# Minibinder design against a Bacillaceae FeS cluster biogenesis domain-containing protein

Target sequence: MKVTITKSAAEVLNKKIGDQQGYLKIQYVTEGLACGSGIPTLLFISSKDETKDVLFETSFRPVIVEKSQMINFDEDLTIDYSDSVNSFQLKSPQQIVNGRMSFIM

Starting binder sequence: QLELIYLYSEELIKMIRRIIAVARKIRYYAGGGYYGRYLYYYYRYEFRKMVRQFFRRLAKFLRLLREALQ

Computed backbone of the complex, before any changes:
């Protein structure tokens, strides 16, 4: 599994995070059955779980994903930012996984 | 990896439970009512999407199992 952060996404994340210590995390959120199969969300968290989380290096900050949730994602993921919709996006070569991905601090 | 096979099987089981829950909502709203028509078609669309995603994830799991046998 490979995670890429685009330059535009990194610039927006840098503005929001600044010098804060922490980890970027992609998580499927399945709360409230209205989401159906779950929705990928981008989190900024203070600590990682050494037993449950896997870390992926990027050109900006490392991104973590829970081991159990890796089956839910395509092999190659890109975190992008779209100025036209003013939102983060999670993409793969096969599909747009989430075209309006929330960023939660 | 036996750990990864276990973790993925649990994730797939959770997805089956969510699919069943959506199927129950489809049955509930099939009876009609003011909001039932909209939600009936909404959950039918979600159900079809969830089933397709389930089989895609199941295919990944089966590849993991096949690699473990080699």
């Amino acid at each position: 599994m490979k995670v890429t952060i685009t330059k535009s996404a990194a610039e927006v994340l840098n503005k929001k995070i600044g010098d804060q210590q922490g980890y970027l995390k992609i998580q499927y959120v399945t709360e409230g059955l209205a989401c159906g199969s779950g929705i990928p969300t981008l989190l900024f968290i203070s600590s990682k779980d050494e037993t449950k989380d896997v870390l992926f290096e990027t050109s900006f900050r490392p991104v973590i994903v829970e081991k159990s949730q890796m089956i839910n994602f395509d092999e190659d993921l890109t975190i992008d930012y779209s100025d036209s919709v003013n939102s983060f996006q999670l993409k793969s070569p096969q599909q747009i996984v989430n075209g309006r991905m929330s960023f939660i601090m | 990896q036996l750990e990864l096979i276990y973790l993925y099987s649990e994730e797939l089981i959770k997805m089956i439970r969510r699919i069943i829950a959506v199927a129950r909502k489809i049955r509930y709203y099939a009876g009609g009512g003011y909001y039932g028509r909209y939600l009936y078609y909404y959950y039918r669309y979600e159900f079809r999407k969830m089933v397709r995603q389930f089989f895609r994830r199941l295919a990944k799991f089966l590849r993991l199992l096949r690699e473990a046998l080699q």

The site on the target centres on a helical stretch containing Lys67, Ser68, Met70, Ile71 and Asn72, followed by loop residues Phe73 and Asp74. It also takes in Tyr28, Thr30 and the loop from Ala34 to Ser37. The 70-residue binder meets this surface with two helices.

All structures here are computed, and each outcome reflects a model's score for the interface, with nothing measured. A script picks the swaps, and each candidate is built on and compared with the current lead, initially the starting design.

## Y8F, M15L, E46Y and R57Y

Binder Tyr8, on the first helix, rests against target Ser68, Met70 and Ile71, while Met15 has no consistent partner. On the second helix, Glu46 grazes target Gly36 and Ser37, and Arg57 lies against Ile71 and hydrogen-bonds to Asn72.

The candidate is inferior by the score, and the model cannot place it reliably. Losing polar groups at positions 8 and 57 or adding rings at 46 and 57 could be responsible, but the swaps cannot be separated.

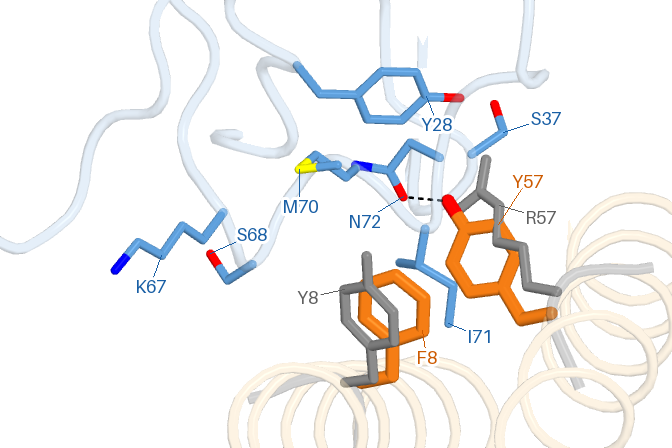
R57Y and Y8F near target Tyr28 and Lys67 to Asn72, with old side chains gray, new ones orange and target residues blue. In every panel, a dashed line is a polar contact in that particular model; only those that persist from model to model count as bonds in the text.

## L7A and Y8N

Binder Leu7 and Tyr8 sit side by side on the first helix, together covering target Lys67, Ser68, Met70 and Ile71.

By the score, this pair is far inferior to the current lead. No dependable binding mode emerges. Both replacements are smaller and Asn is polar, so the binder probably loses much of its nonpolar cover for Met70 and Ile71.

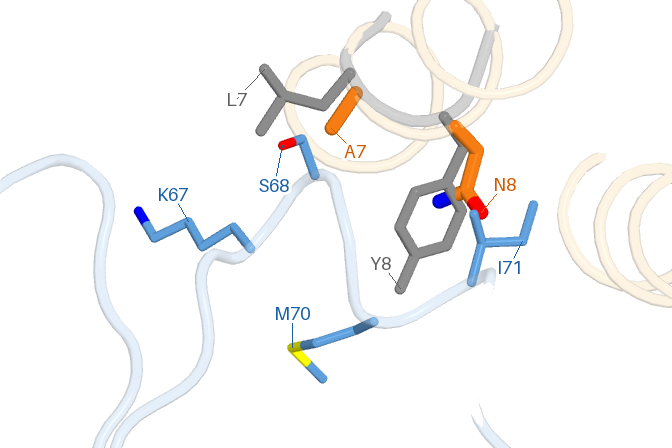
Y8N and L7A, laid onto the earlier design's pose, beside target Lys67, Ser68, Met70 and Ile71.

## E11I and E46R

Binder Glu11 lies against target Ile71 and Asn72 and hydrogen-bonds to the latter. Glu46 only brushes Gly36 and Ser37.

The result is far inferior by the score, with the binder's placement uncertain. Ile cannot make a side-chain hydrogen bond, and Arg brings bulk and the opposite charge to the target loop. Either could be costly.

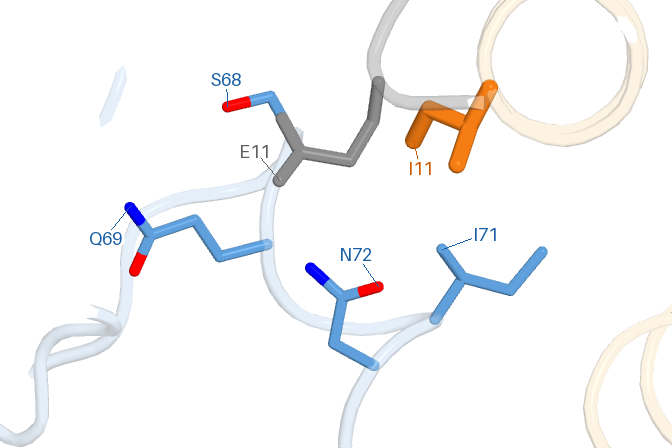
E11I beside target Ser68, Gln69, Ile71 and Asn72.

## E11I and L12I

Here the same swap at binder Glu11 is paired with one at Leu12, which also touches target Ile71.

The score rates the candidate far inferior, and no trustworthy complex is predicted. Two adjacent β-branched residues may fit Ile71 poorly or weaken the helix. E11I is common to two large declines, which makes it a suspect without isolating it.

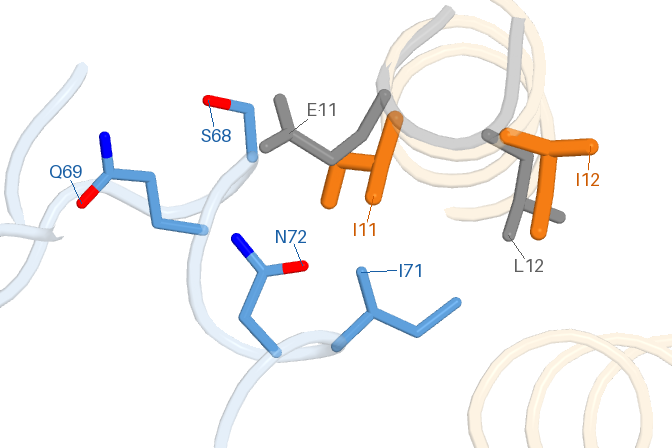
E11I and L12I, overlaid on the earlier design's pose, near target Ser68, Gln69, Ile71 and Asn72.

## Y8W and R57A

These swaps approach target Ile71 from both helices. Binder Tyr8 contacts it along with Ser68 and Met70, and Arg57 contacts it while hydrogen-bonding to Asn72.

This candidate is superior by the score and becomes the current lead. Trp8 keeps all of tyrosine's packing partners and adds a hydrogen bond to the target's Lys67 backbone. Ala57 still touches Ile71 but gives up Asn72. Elsewhere, binder Gln53 gains a hydrogen bond to target Tyr28, and Glu11 loses its bond to Asn72.

The indole plausibly helps by combining a broad nonpolar face with an NH donor, although the smaller residue at 57 may also allow a better fit.

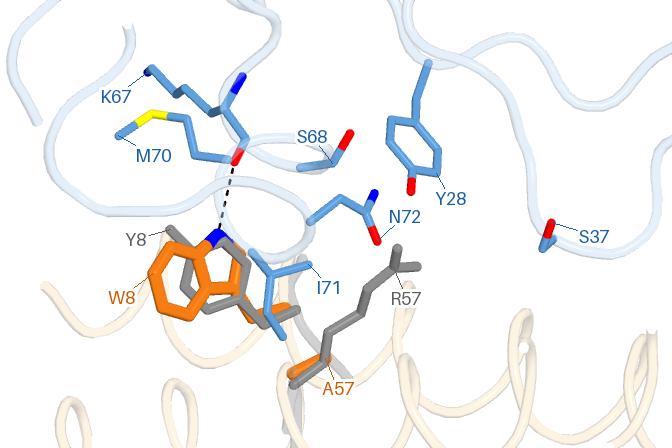
Y8W and R57A with target Tyr28, Ser37, Lys67, Ser68, Met70, Ile71 and Asn72.

## L7F and E11D

In the current lead, binder Leu7 leans on target Lys67 and Ser68, and Glu11 on Ile71.

Together the swaps are far inferior by the score. The model finds no convincing arrangement. Asp keeps the charge but has less reach and favors helices less, while the Phe ring may crowd the neighboring Trp8.

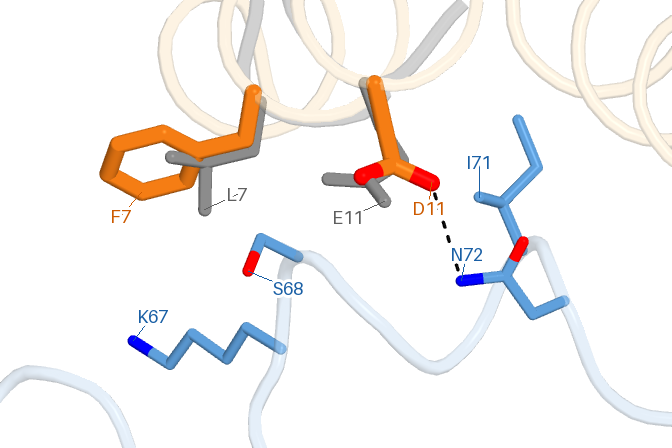
E11D and L7F near target Lys67, Ser68, Ile71 and Asn72.

## L7K and E46R

Binder Leu7 contacts target Lys67 and Ser68. Glu46 now hydrogen-bonds to both the backbone and the side chain of target Ser37.

The score puts this candidate far below the current lead, and its docking is unresolved. Lys7 would place a positive charge near target Lys67, and Arg46 cannot accept hydrogen bonds as the carboxylate does. Both are plausible penalties.

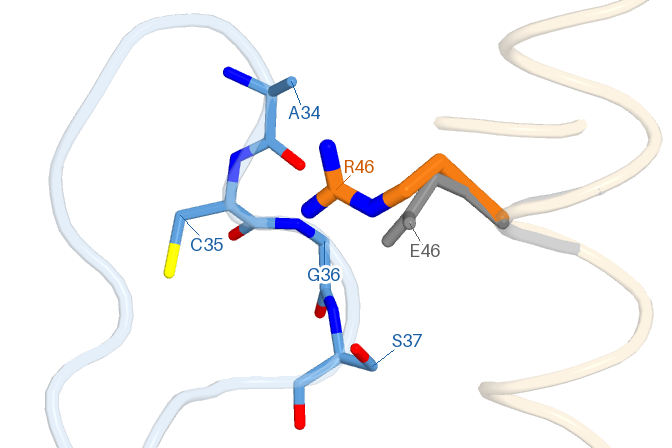
E46R, laid onto the earlier design's pose, beside the target loop from Ala34 to Ser37.

## E3D, L4N, E11M and Q53G

Binder Glu3 forms a salt bridge with target Lys67, which Leu4 touches lightly. Glu11 sits against Ile71, and Gln53 hydrogen-bonds to Tyr28.

This combination is far inferior by the score and yields no reliable pose. Asp3 may fall short of Lys67, Met11 removes a polar tip, and Gly53 may loosen the second helix. No single swap can be blamed.

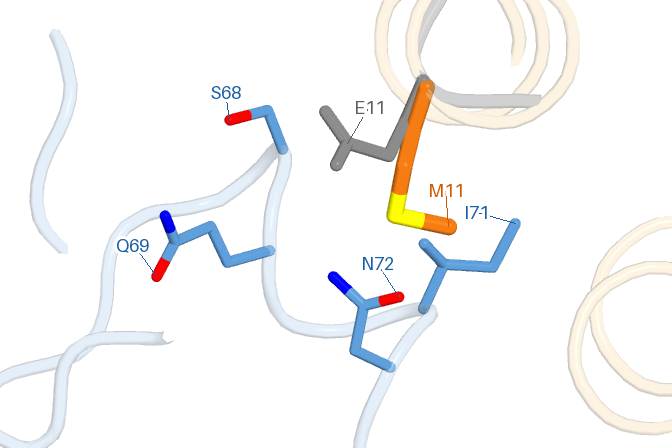
E11M, superimposed on the earlier design's pose, near target Ser68, Gln69, Ile71 and Asn72.

## Q1S and M15K

Binder Gln1, at the start of the chain, has no lasting contact with the target. Met15, on the first helix, just reaches target Asn72.

The score finds the candidate superior, so both swaps carry forward in the current lead. Lys15 hydrogen-bonds to Asn72, while Ser1 stays off the interface. Lysine is the likelier contributor, since it offers a similarly flexible chain with a donor at the end, though it is not tested alone.

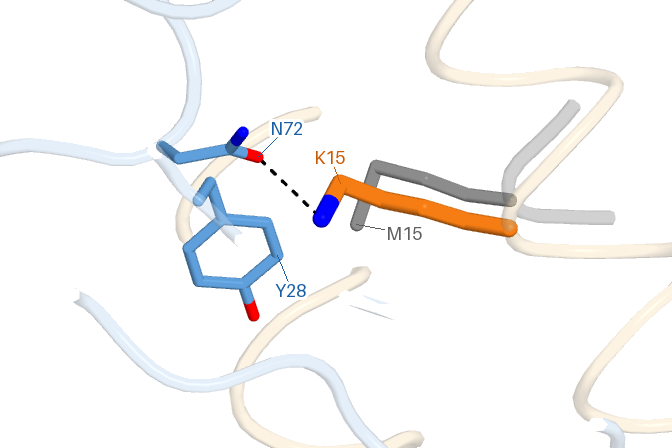
M15K beside target Tyr28 and Asn72.

## E3W and E11H

Binder Glu3 pairs with the charge of target Lys67, and Glu11 rests on Ser68 and Ile71.

By the score the candidate is far inferior, and the model cannot settle on a complex. Trp3 cannot form the salt bridge, and a rigid His11 ring may not follow the surface as glutamate does.

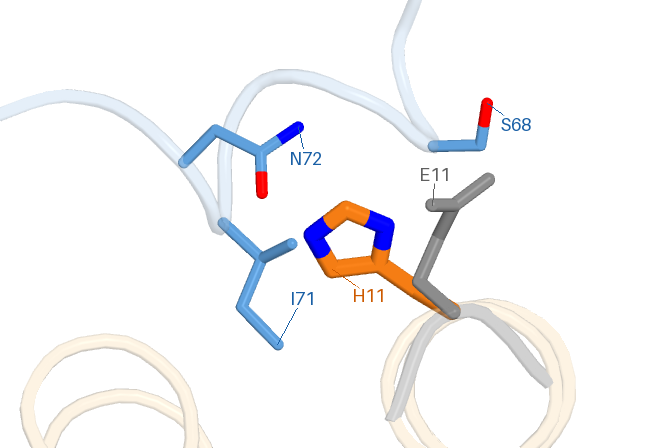
E11H, laid onto the earlier design's pose, near target Ser68, Ile71 and Asn72.

## W8Y and K15F

Binder Trp8 hydrogen-bonds to the target's Lys67 backbone and covers Ser68, Met70 and Ile71. Lys15 hydrogen-bonds to Asn72.

The pair proves far inferior by the score. Tyr8 keeps only Ser68 and Ile71, and Phe15 merely skims Tyr28 and Asn72. Binder Leu12 also loses Ile71, while Glu46 and Lys60 lose bonds to the backbones of target Ser37 and Met70, respectively.

Binder Glu11 regains its bond to Asn72, and Tyr43 and Glu46 pick up target Cys35, but these gains do not compensate. Losing both donors' bonds, with a shift across the interface, probably explains the decline.

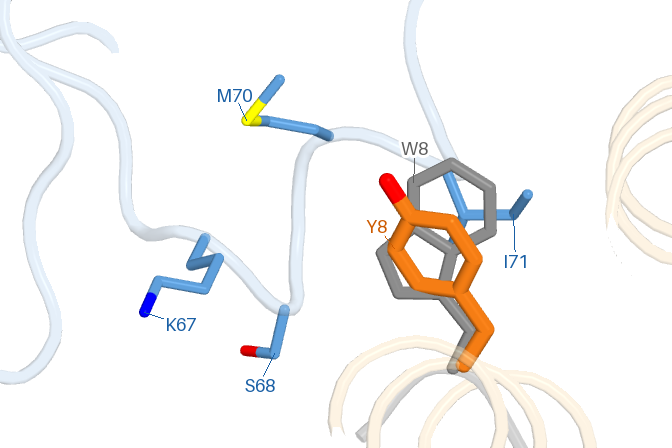
W8Y against target Lys67, Ser68, Met70 and Ile71.

## A21K, Y34L, L39E and Q53E

Binder Ala21, on the first helix, lightly touches target Cys35, and Gln53 hydrogen-bonds to Tyr28. Tyr34 in the binder's loop and Leu39 on its second helix have no regular target partners.

This candidate is superior by the score and takes over as the current lead with all four swaps. Glu53 hydrogen-bonds to target Ser37 in place of Tyr28. Lys21 grazes Ala34 and Cys35, while Leu34 and Glu39 remain off the interface. Binder Glu11 recovers its bond to Asn72, and Glu46 keeps only its backbone bond to Ser37.

A carboxylate is a good acceptor for serine, so Q53E may contribute, but the credit belongs to the set.

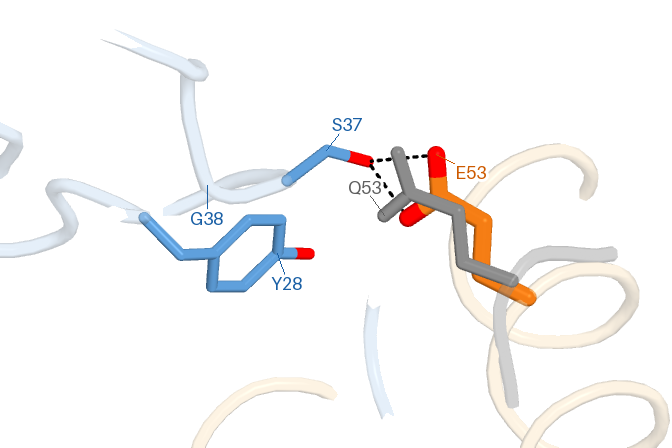
Q53E near target Tyr28, Ser37 and Gly38.

## R17E and R48E

Binder Arg17 and Arg48, one on each helix, make no persistent contact with the target.

Reversing both charges is inferior by the score. Neither glutamate engages the target, so contacts do not explain the result. Altered charge balance within the binder is one possibility.

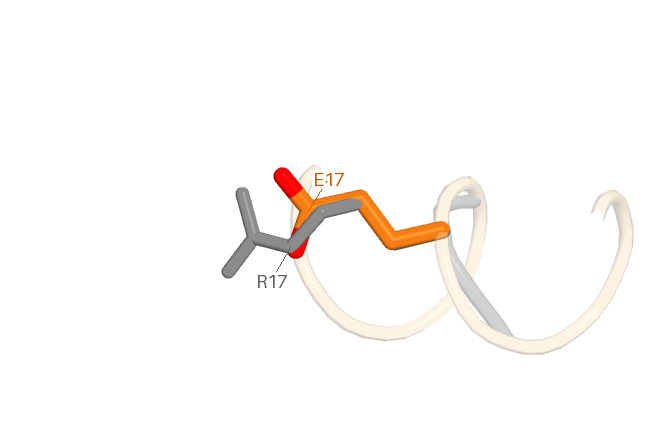
R17E, with no target residue close enough to be drawn.

## I26V and A30G

Binder Ile26 and Ala30 lie late in the first helix, and neither has a steady target partner.

The score is essentially unchanged, and the current lead stays. Val26 and Gly30 also remain off the interface. A hydrogen bond appears between binder Arg56 and target Gln95, without an evident benefit.

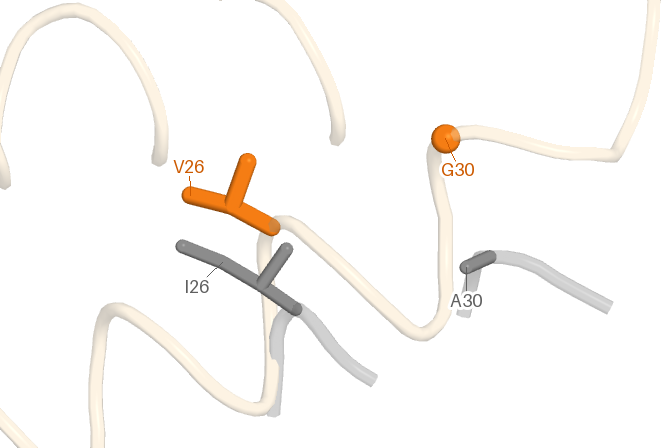
I26V and A30G, with no target residue near enough to show.

## I5V, E10K, K15F and E53Q

Binder Lys15 and Glu53 hydrogen-bond to target Asn72 and Ser37, respectively. Ile5 and Glu10, on the first helix, have no consistent target contact.

The candidate comes out inferior by the score. Phe15 only brushes Tyr28 and Asn72, Gln53 barely reaches Tyr28, and Val5 and Lys10 stay uninvolved. Binder Glu11 gains contact with Ser68 but loses its bond to Asn72. The lost hydrogen bonds are the likely cost, consistent with the earlier decline involving K15F.

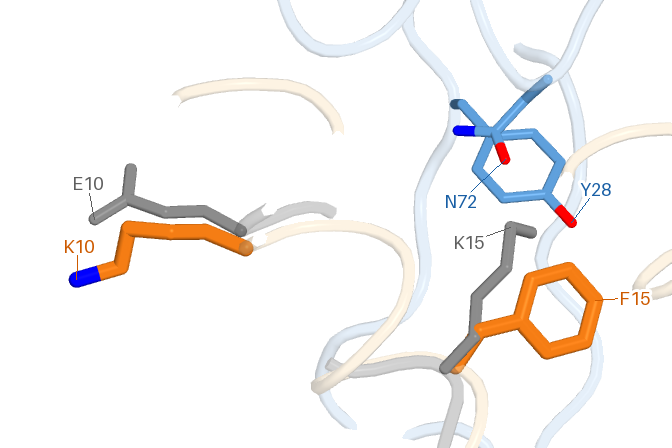
K15F and E10K, shown with target Tyr28 and Asn72.

## W8Y and E11S

Binder Trp8 spans target Ser68, Met70 and Ile71 and bonds to the Lys67 backbone. Glu11 touches Ile71 and hydrogen-bonds to Asn72.

Measured against the current lead by the score, this pair is far inferior. Its position on the target is uncertain. Tyr offers less surface than Trp, and Ser is probably too short to serve both Ile71 and Asn72.

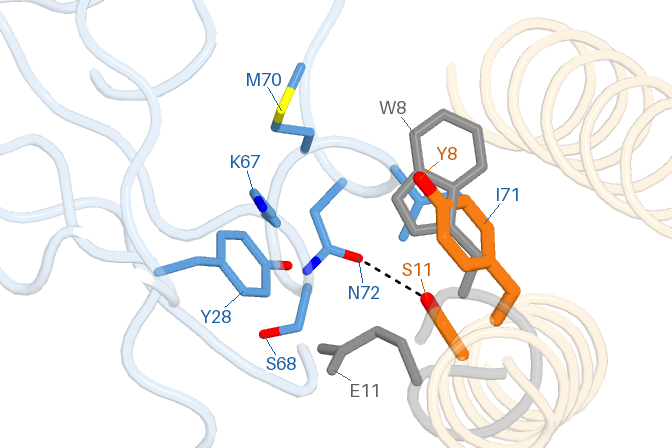
W8Y and E11S near target Tyr28, Lys67, Ser68, Met70, Ile71 and Asn72.

## The overall best design

The best design carries Q1S, Y8W, M15K, A21K, Y34L, L39E, Q53E and R57A. It is far superior to the start by the score, and its interface is predicted with confidence.

Final binder sequence: SLELIYLWSEELIKKIRRIIKVARKIRYYAGGGLYGRYEYYYYRYEFRKMVREFFRALAKFLRLLREALQ

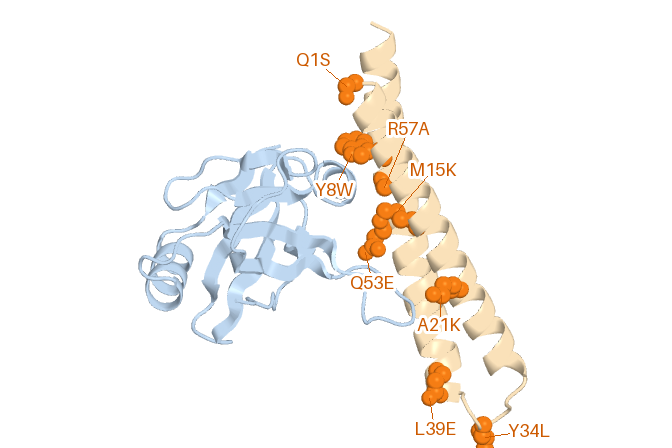
The final complex, with the target pale blue, the binder pale orange and side chains that differ from the start as orange spheres.

## What this target wants from a binder

The predictions favor enclosing target Ile71 with binder Trp8, Glu11, Leu12, Ala57 and Lys60. Position 8 appears to want a large aromatic that covers Met70 and donates a hydrogen bond to the Lys67 backbone. Beside it, Leu4 and Leu7 supply aliphatic packing on Lys67 and Ser68, and a small residue suffices at 57.

Around this core, the predictions favor long polar side chains. Binder Glu3 and Arg56 pair with target Lys67 and Asp74, Glu11 and Lys15 bond to Asn72, and Lys60 bonds to the Ile71 and Phe73 backbone. At the target's Ala34 to Ser37 loop, binder Glu46 and Glu53 bond to Ser37, Met50 lies over Gly36 and Ser37, and Val22, Lys25 and Tyr43 contact Cys35.

The predictions argue against replacing binder Glu3, Leu7 or Glu11, and against Phe, Asn or a return to Tyr at 8, Phe at 15, and Arg or Tyr at 46. Reversing the charges at 17 and 48 together is also disfavored, despite their lack of target contact. Every swap was tested alongside others, so these preferences remain inferences.